# Mutating a nanobody against a Fluviicoccus ATP cone protein

Target, an ATP cone domain-containing protein from Fluviicoccus: MTTPAIRLGPSTLRKRNGDTAAFDLNKIERAITAAGEGIDEFGPAMAWMLAHAVEVYLADLKELDTAQVQDMVEQQLMEAGYFRTARAFILQRERRRVERLTAGL

Starting nanobody: QVQLQESGGGLVQAGGSLRLSCAKSGRNVDLLVMGWFRQAPGKEREFVAAINWKTGTTNYADSVKGRFTILRDKGMNTAYLQMNSLEPEDTAVYYCAAIYWSYSPPKLRFFWGQGTQVTVSS

This is the structural model for those sequences.
């Protein structure tokens, strides 16, 4: 053991504009929680588990973008059988994409 | 393939203790998170506890905080749930869950165990 702070260090994400941003576990957890809001499939605890799994996975990767992170979350919801929550997450993601495109008007 | 096997369930008096084990078998995967859920008759499956496999960070349902402890043994690929001060309301089938990284194909996988019965008598 050589480094005294063996922790999941900050992972970076490539944004759509090419810039990098710090990984934000809380943002992922909040997004999953929001997608499940009003859908009686799971609660904040499952959102915690999924967000932490993504965090652990991302710590080992050098190049990521936000789309890859979102794809992982969608797949994970599907694998866990939370299909209604996965649908909500996908629709919210597409809504935000459309909003970005129309905001350029 | 990855498999999860729970053990350690049984009948116990109120106020008693049990330790559940969930052993992962299989190969070529990295465990990322492991946790415990439970399902009482006529109720939906509810969260109990989870642990980040790498950092050891834990999360507990409010109903079990201070009574239950989740532990990990990375060398044995095993999670434990130490359950103390058991109450009749803790009676349920307890399921282990894991999130792991598969290398072939490369993706995150979510997997449930088979469940083990815990019965707490008054």
């Amino acid at each position: 053991m050589t480094t005294p702070a063996i922790r999941l260090g900050p992972s970076t994400l490539r944004k759509r504009n090419g810039d990098t941003a710090a990984f934000d576990l809380n943002k992922i957890e909040r997004a999953i929680t929001a997608a499940g809001e009003g859908i009686d499939e799971f609660g904040p605890a499952m959102a915690w588990m999924l967000a932490h799994a993504v965090e652990v996975y991302l710590a080992d990767l050098k190049e990521l973008d936000t789309a890859q992170v979102q794809d992982m979350v969608e797949q994970q919801l599907m694998e866990a059988g939370y299909f209604r929550t996965a649908r909500a997450f996908i629709l919210q993601r597409e809504r935000r994409r459309v909003e970005r495109l129309t905001a350029g008007l | 393939q990855v498999q999860l096997q729970e053990s350690g369930g049984g009948l116990v008096q109120a106020g008693g203790s049990l330790r559940l084990s969930c052993a992962k078998s299989g190969r070529n995967v990295d465990l990322l998170v492991m946790g415990w859920f439970r399902q009482a008759p006529g109720k939906e499956r509810e969260f109990v506890a989870a642990i980040n496999w790498k950092t050891g960070t834990t999360n507990y349902a409010d109903s079990v905080k201070g009574r239950f402890t989740i532990l990990r043994d990375k060398g044995m690929n095993t999670a434990y749930l130490q359950m103390n001060s058991l109450e009749p309301e803790d009676t349920a089938v307890y399921y282990c869950a894991a999130i792991y990284w598969s290398y072939s194909p490369p993706k995150l996988r979510f997997f449930w165990g088979q469940g083990t019965q815990v019965t707490v008598s008054s």

The site is largely helical. One target stretch presents M46, W48, M49, H52, A53, V56 and Y57, with acidic E55 and D60 nearby; another presents M72, Q75, Q76, E79 and A80. The binder's CDR1, CDR2 and framework meet the first stretch, while CDR3 spans both.

All structures and binding effects here are inferred by computation rather than observed. Numbering is sequential along each chain, not by an antibody scheme. Each design mutates the incumbent, the best binder so far, and residues below belong to the binder unless assigned to the target.

## Design 1: L32I+G35E

The L32I+G35E change is predicted to hurt binding severely. In CDR1, L32 rests against target A53 and V56, and G35 grazes target M49. The variant cannot be placed reliably. Glutamate may force bulk and charge into a tight, nonpolar space, although neither mutation is isolated.

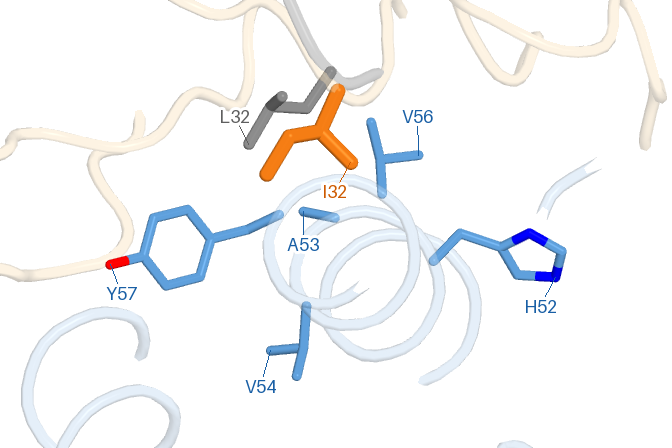
L32I overlaid on the incumbent's pose near target A53 and V56, with the old side chain gray, the new orange and target residues blue. Throughout, dashed lines are the polar contacts of just the one model drawn; the discussion ignores those that don't recur across predictions.

## Design 2: T57S+T58D+L108D

The predicted affinity of T57S+T58D+L108D comes out behind the incumbent's. Both CDR2 threonines only brush the target, whereas L108 in CDR3 lies against target Y57, M72 and Q76. No dependable pose emerges, but aspartate plausibly suits that partly hydrophobic surface poorly.

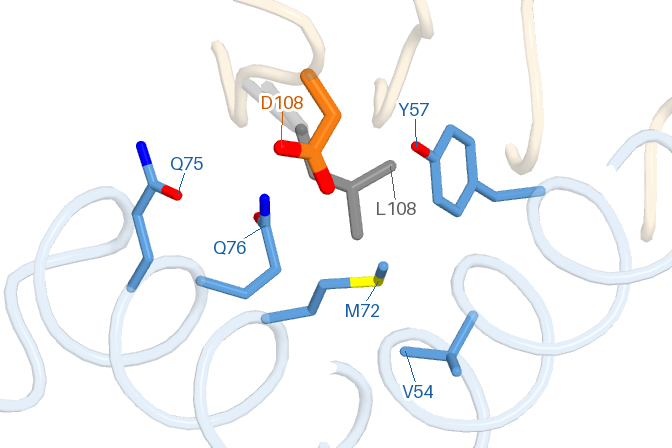
L108D overlaid on the incumbent's pose, near target Y57, M72 and Q76.

## Design 3: K54R

Given K54R, the variant is expected to surpass the incumbent in binding. This CDR2 position keeps its salt bridge to target D60 and its contact with target V56, and now also reaches target A59. Arginine's longer reach and broad guanidinium group may explain the gain, despite L108 losing contact with target Y57. K54R is carried forward.

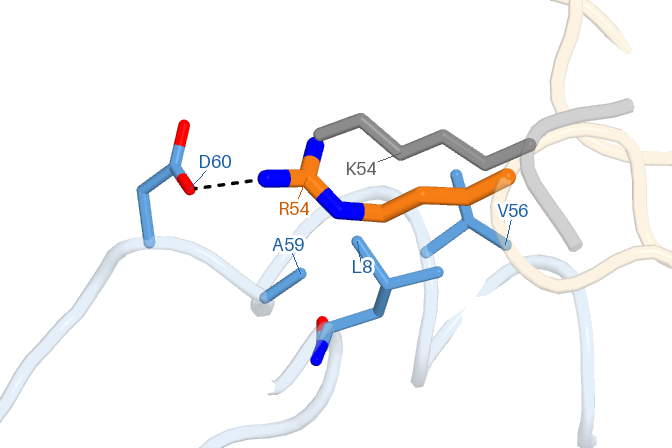
K54R beside target V56, A59 and D60.

## Design 4: N52T+K107I

With N52T+K107I on the binder, predicted binding goes down. In CDR2, N52 hydrogen-bonds to target H52 and E55, whereas threonine simply sits against target W48 and H52. In CDR3, isoleucine trades the K107 salt bridge to target E79 for a glancing contact with target Q75. Either polar loss could be responsible.

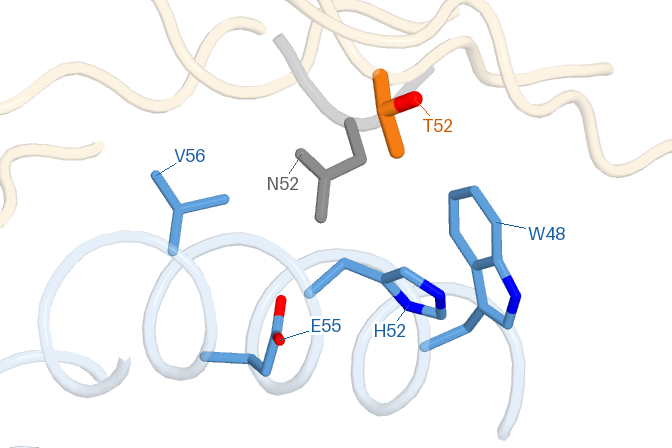
N52T beside target W48, H52 and E55.

## Design 5: L108Y+F110D

Carrying L108Y+F110D, the modelled complex appears far less stable than the incumbent's. Beforehand, L108 contacts target M72 and Q76, and its CDR3 neighbor F110 contacts target M46. The new arrangement is uncertain. Aspartate removes an aromatic surface and brings negative charge near target E79, a possible cost that cannot be separated from the tyrosine's effect.

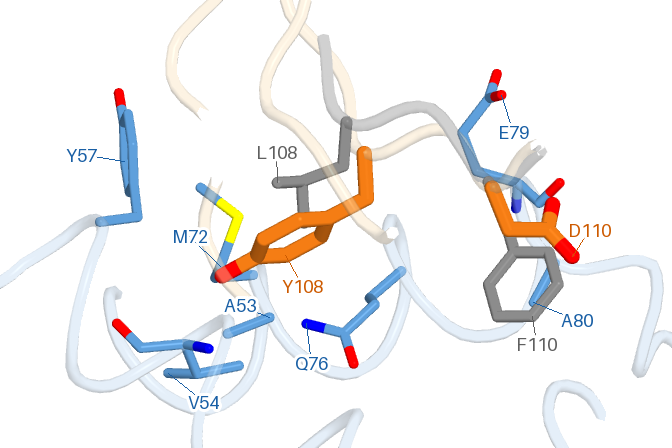
L108Y+F110D overlaid on the incumbent's pose, near target M72, Q76, E79 and A80.

## Design 6: V33L+G35D+L108Y

Once V33L+G35D+L108Y is introduced, the binder is predicted to hold the target much more loosely. V33 in CDR1 nestles among target M49, H52 and A53, with G35 also near that methionine. Enlarging both may crowd the helix, but without a trustworthy pose no mutation can be singled out.

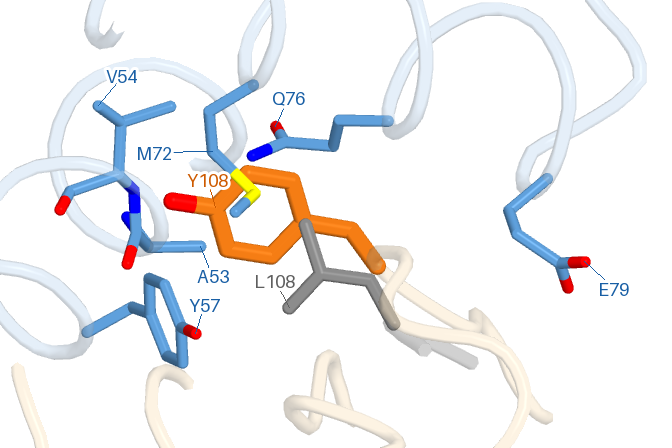
L108Y overlaid on the incumbent's pose, near target Y57, M72 and Q76.

## Design 7: R109V

The R109V change hurts predicted binding. In CDR3, R109 forms a salt bridge with target E79, while valine merely skims target Q76. Although contacts also shift at L32 and L108, the simplest inference is that this position benefits from positive charge.

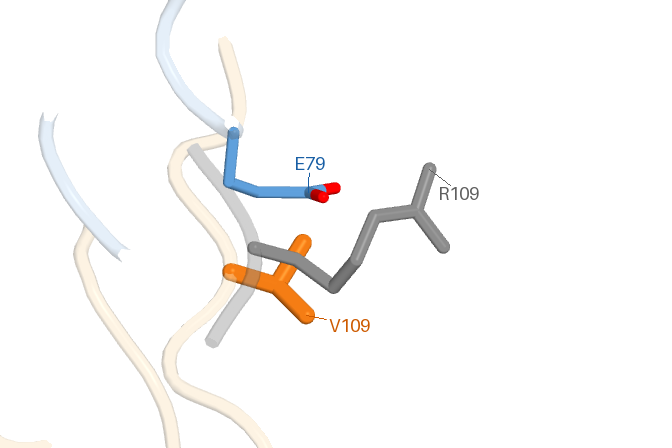
R109V beside target E79.

## Design 8: L32P+L108Q

Set against the incumbent, L32P+L108Q comes out behind in computed affinity. Proline retains target A53 and V56 but loses target Y57. Glutamine hydrogen-bonds to target Q76 but gives up target M72, and the K107 salt bridge also disappears. New hydrogen bonds, including one from R54 to the target R7 backbone, apparently fail to repay these losses.

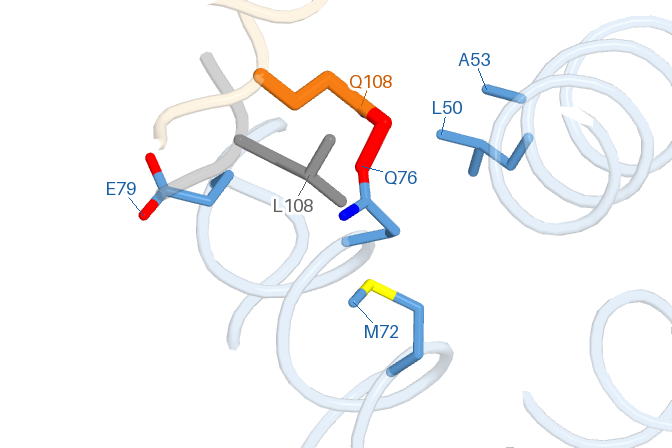
L108Q beside target M72, Q76 and E79.

## Design 9: R54W+T55V+R109H

Given R54W+T55V+R109H, binding is expected to fall far short of the incumbent's. The arginines pair with target D60 and E79, and T55 in CDR2 touches target L8. The variant's contacts are unresolved, but removing positive partners from both acidic patches is a plausible cause.

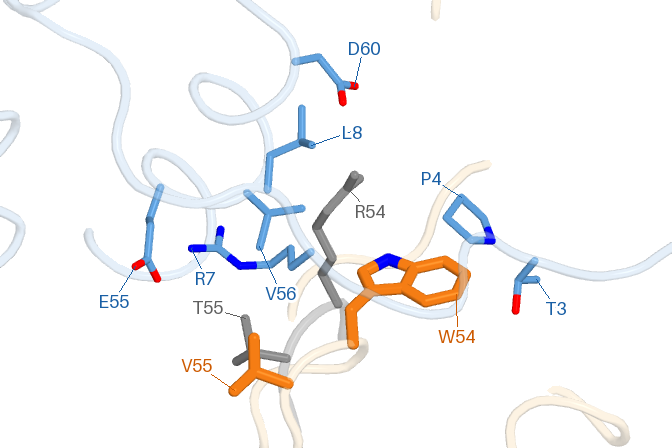
R54W+T55V with target L8, V56 and D60.

## Design 10: G35Q+A50N+P106A

G35Q+A50N+P106A on the binder sends predicted binding sharply down. A50 in CDR2 fits against target W48 and M49, G35 lies near the latter, and P106 in CDR3 has no persistent contact. No convincing pose results. All three designs that enlarge G35 fare badly, suggesting limited room, though each carries other mutations.

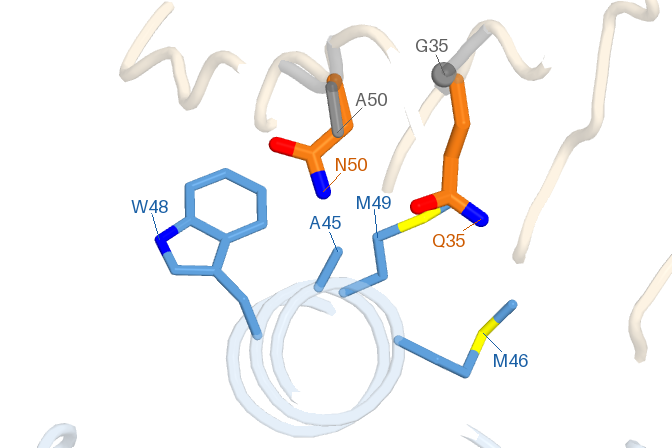
G35Q+A50N overlaid on the incumbent's pose, near target M46, W48 and M49.

## Design 11: L32F+V33T+F110E

With L32F+V33T+F110E, the computed complex appears much less stable, and its geometry is unreliable. In the incumbent, L32 and V33 flank target A53, while F110 covers target M46. Threonine adds a hydroxyl and glutamate a charge where nonpolar groups had packed, which may be costly; the effect of F32 is unknown.

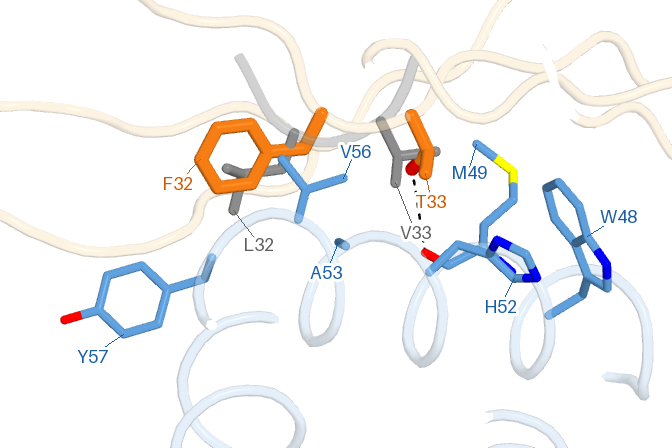
L32F+V33T with target M49, H52, A53 and V56.

## Design 12: L32K+P105D

Once L32K+P105D is introduced, the binder is predicted to bind more tightly. Lysine preserves leucine's contacts with target A53, V56 and Y57, presumably through its hydrocarbon stem, and adds a salt bridge to target D60. L108 also regains target Y57. Position 105 in CDR3 makes no lasting contact either way, so lysine offers the more visible explanation without being isolated. Both mutations enter the incumbent.

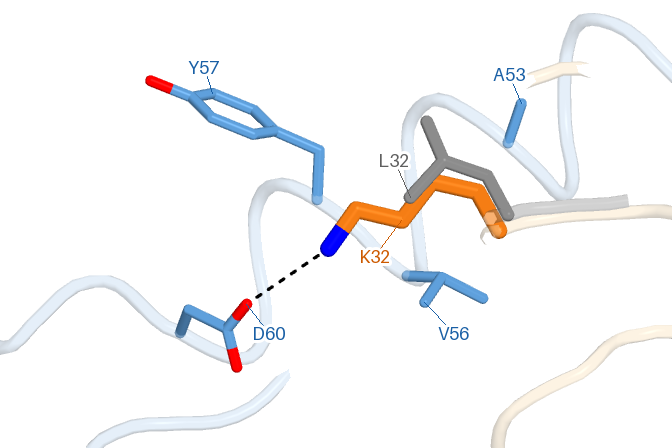
L32K beside target A53, V56, Y57 and D60.

## Design 13: L108I+F110Q

The L108I+F110Q change is computed to hurt binding greatly. In the incumbent, L108 meets target Y57, M72 and Q76, and F110 spans target M46, E79 and A80. The variant has no well-defined placement. Losing the ring, branching the side chain closer to the backbone at 108, or both may spoil the fit of CDR3.

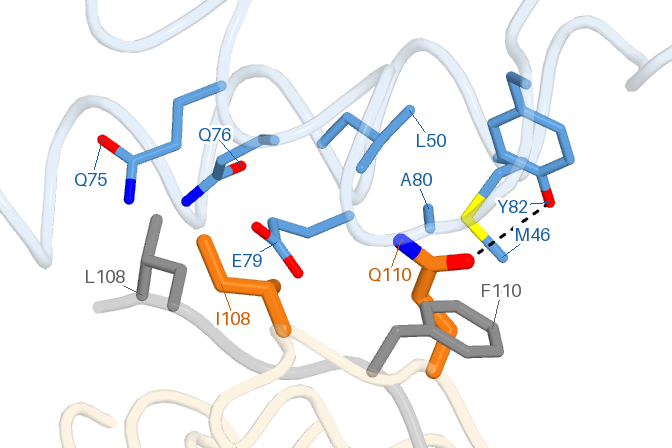
L108I+F110Q with target M46, Q76, E79 and A80.

## Design 14: K32L+F110Q

The modelled affinity of K32L+F110Q trails the incumbent's. Leucine gives up the salt bridge to target D60 and the contact with target Y57. Glutamine only brushes target M46, L50, A80 and Y82, suggesting that a flexible amide replaces the phenyl ring poorly, though both mutations may contribute.

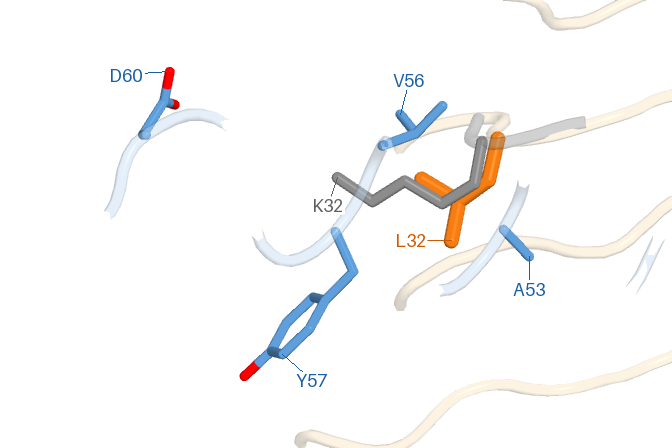
K32L beside target A53, V56, Y57 and D60.

## Design 15: N52H+N59M+R109H

Given N52H+N59M+R109H, the variant is expected to bind far more weakly than the incumbent. The original residues supply a hydrogen bond to target H52, CDR2 packing against target W48 and a salt bridge to target E79, respectively. New contacts cannot be assigned, but histidine is bulkier than asparagine and mostly uncharged, so it may serve neither polar role.

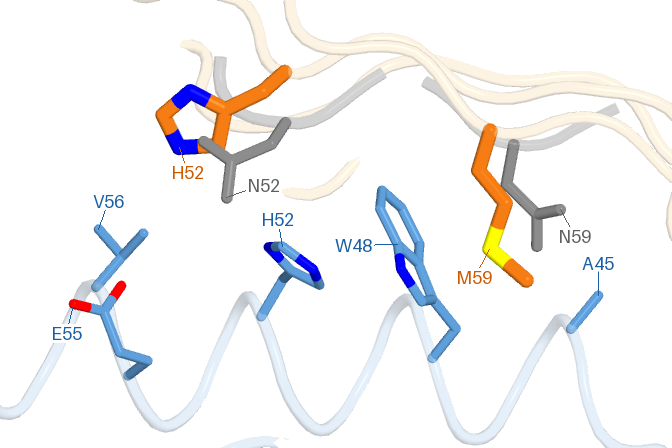
N52H+N59M with target W48, H52 and E55.

## Design 16: K32L+I99F+L108Y

With K32L+I99F+L108Y on the binder, predicted binding goes up. In CDR3, F99 keeps isoleucine's contacts with target M49, L50 and A53 and extends to target M46, Q76 and A80, bridging both stretches. Y108 retains target Y57 and M72 while exchanging target Q76 for Q75. Broader aromatic packing may outweigh the lost K32 salt bridge, though neither ring is tested alone. Tyrosine is evidently tolerated here, which points to its companion mutations in designs 5 and 6. All three mutations are carried forward.

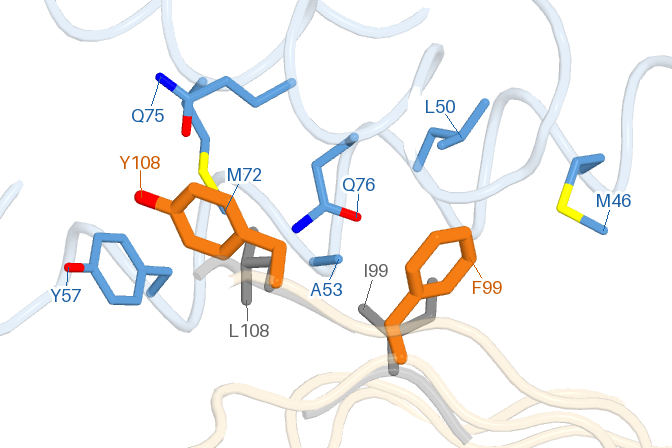
I99F+L108Y among target M46, L50, Y57, M72 and Q76.

## Design 17: T57I+Y108I

Carrying T57I+Y108I, the modelled complex appears far less stable than the incumbent's. Position 57 remains peripheral. I108 contacts target Y57, M72 and Q76 much as the original leucine does, while L32 loses target Y57 and framework W112 loses target M46. These modest shifts do not explain so large a drop.

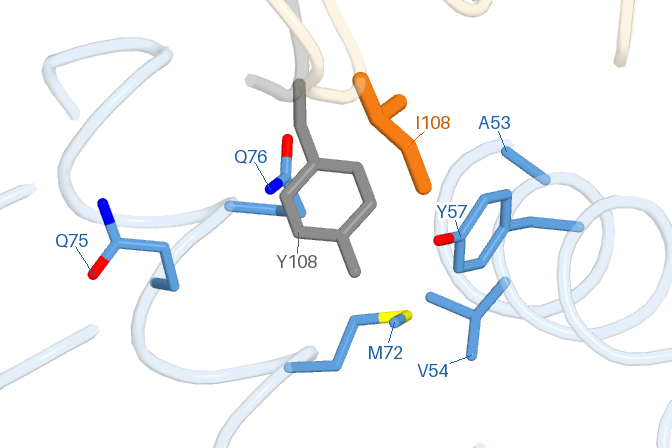
Y108I beside target Y57, M72, Q75 and Q76.

## Design 18: R109K

Once R109K is introduced, the binder is predicted to bind about as before, and the incumbent stays. Lysine makes only marginal contact with target E79 in place of arginine's salt bridge. Taken with R109V, this suggests that nearby positive charge matters more than an exact pairing.

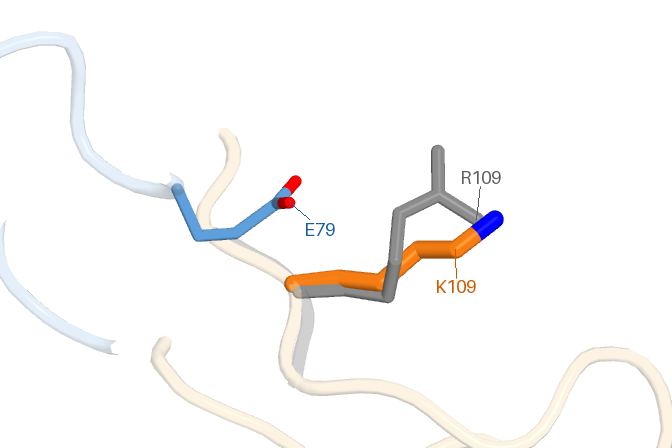
R109K beside target E79.

## Design 19: L32Y

The L32Y change is roughly neutral for predicted binding. Tyrosine covers target A53, V56 and Y57 just as leucine does, and Y108 gains a hydrogen bond to target Y57 without evident benefit. The position seems to accommodate a ring without rewarding it, and L32 is retained.

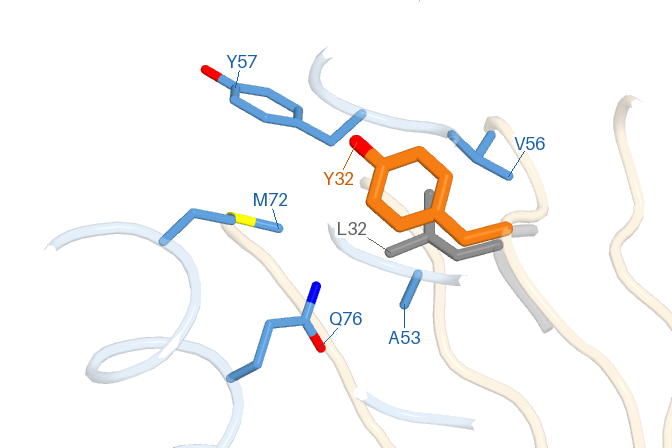
L32Y beside target A53, V56 and Y57.

## The resulting binder and the target's preferences

The best binder is design 16: QVQLQESGGGLVQAGGSLRLSCAKSGRNVDLLVMGWFRQAPGKEREFVAAINWRTGTTNYADSVKGRFTILRDKGMNTAYLQMNSLEPEDTAVYYCAAFYWSYSDPKYRFFWGQGTQVTVSS

It differs from the start by K54R+I99F+P105D+L108Y and is predicted to bind far better, with moderate confidence in the modelled interface.

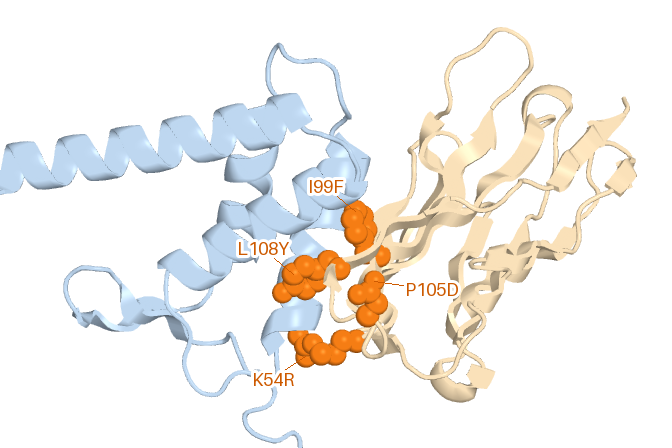
The whole final complex, with the target pale blue, the binder pale orange and side chains that differ from the start as orange spheres.

The predictions favor a hydrophobic center spanning both helical stretches. F99 reaches from target M49 to A80, Y108 and W101 meet target Y57, and F110 joins framework F37 and W112 around target M46. Compact V33, G35 and A50 appear to suit the close approach to target M49. Position 32 is more permissive, with leucine, lysine or tyrosine covering target A53, V56 and Y57.

At the edges, the predictions favor polar and positive side chains. N52 hydrogen-bonds to target H52 and E55. R54 pairs with target E55 in the final model and target D60 in earlier ones, while K107 and arginine or lysine at 109 face target E79.

The predictions disfavor removing the positive charge at 109. On the weaker evidence of combined mutations, they also disfavor enlarging G35, replacing N52, putting polar or acidic residues at 110, and using aspartate, glutamine or isoleucine at 108.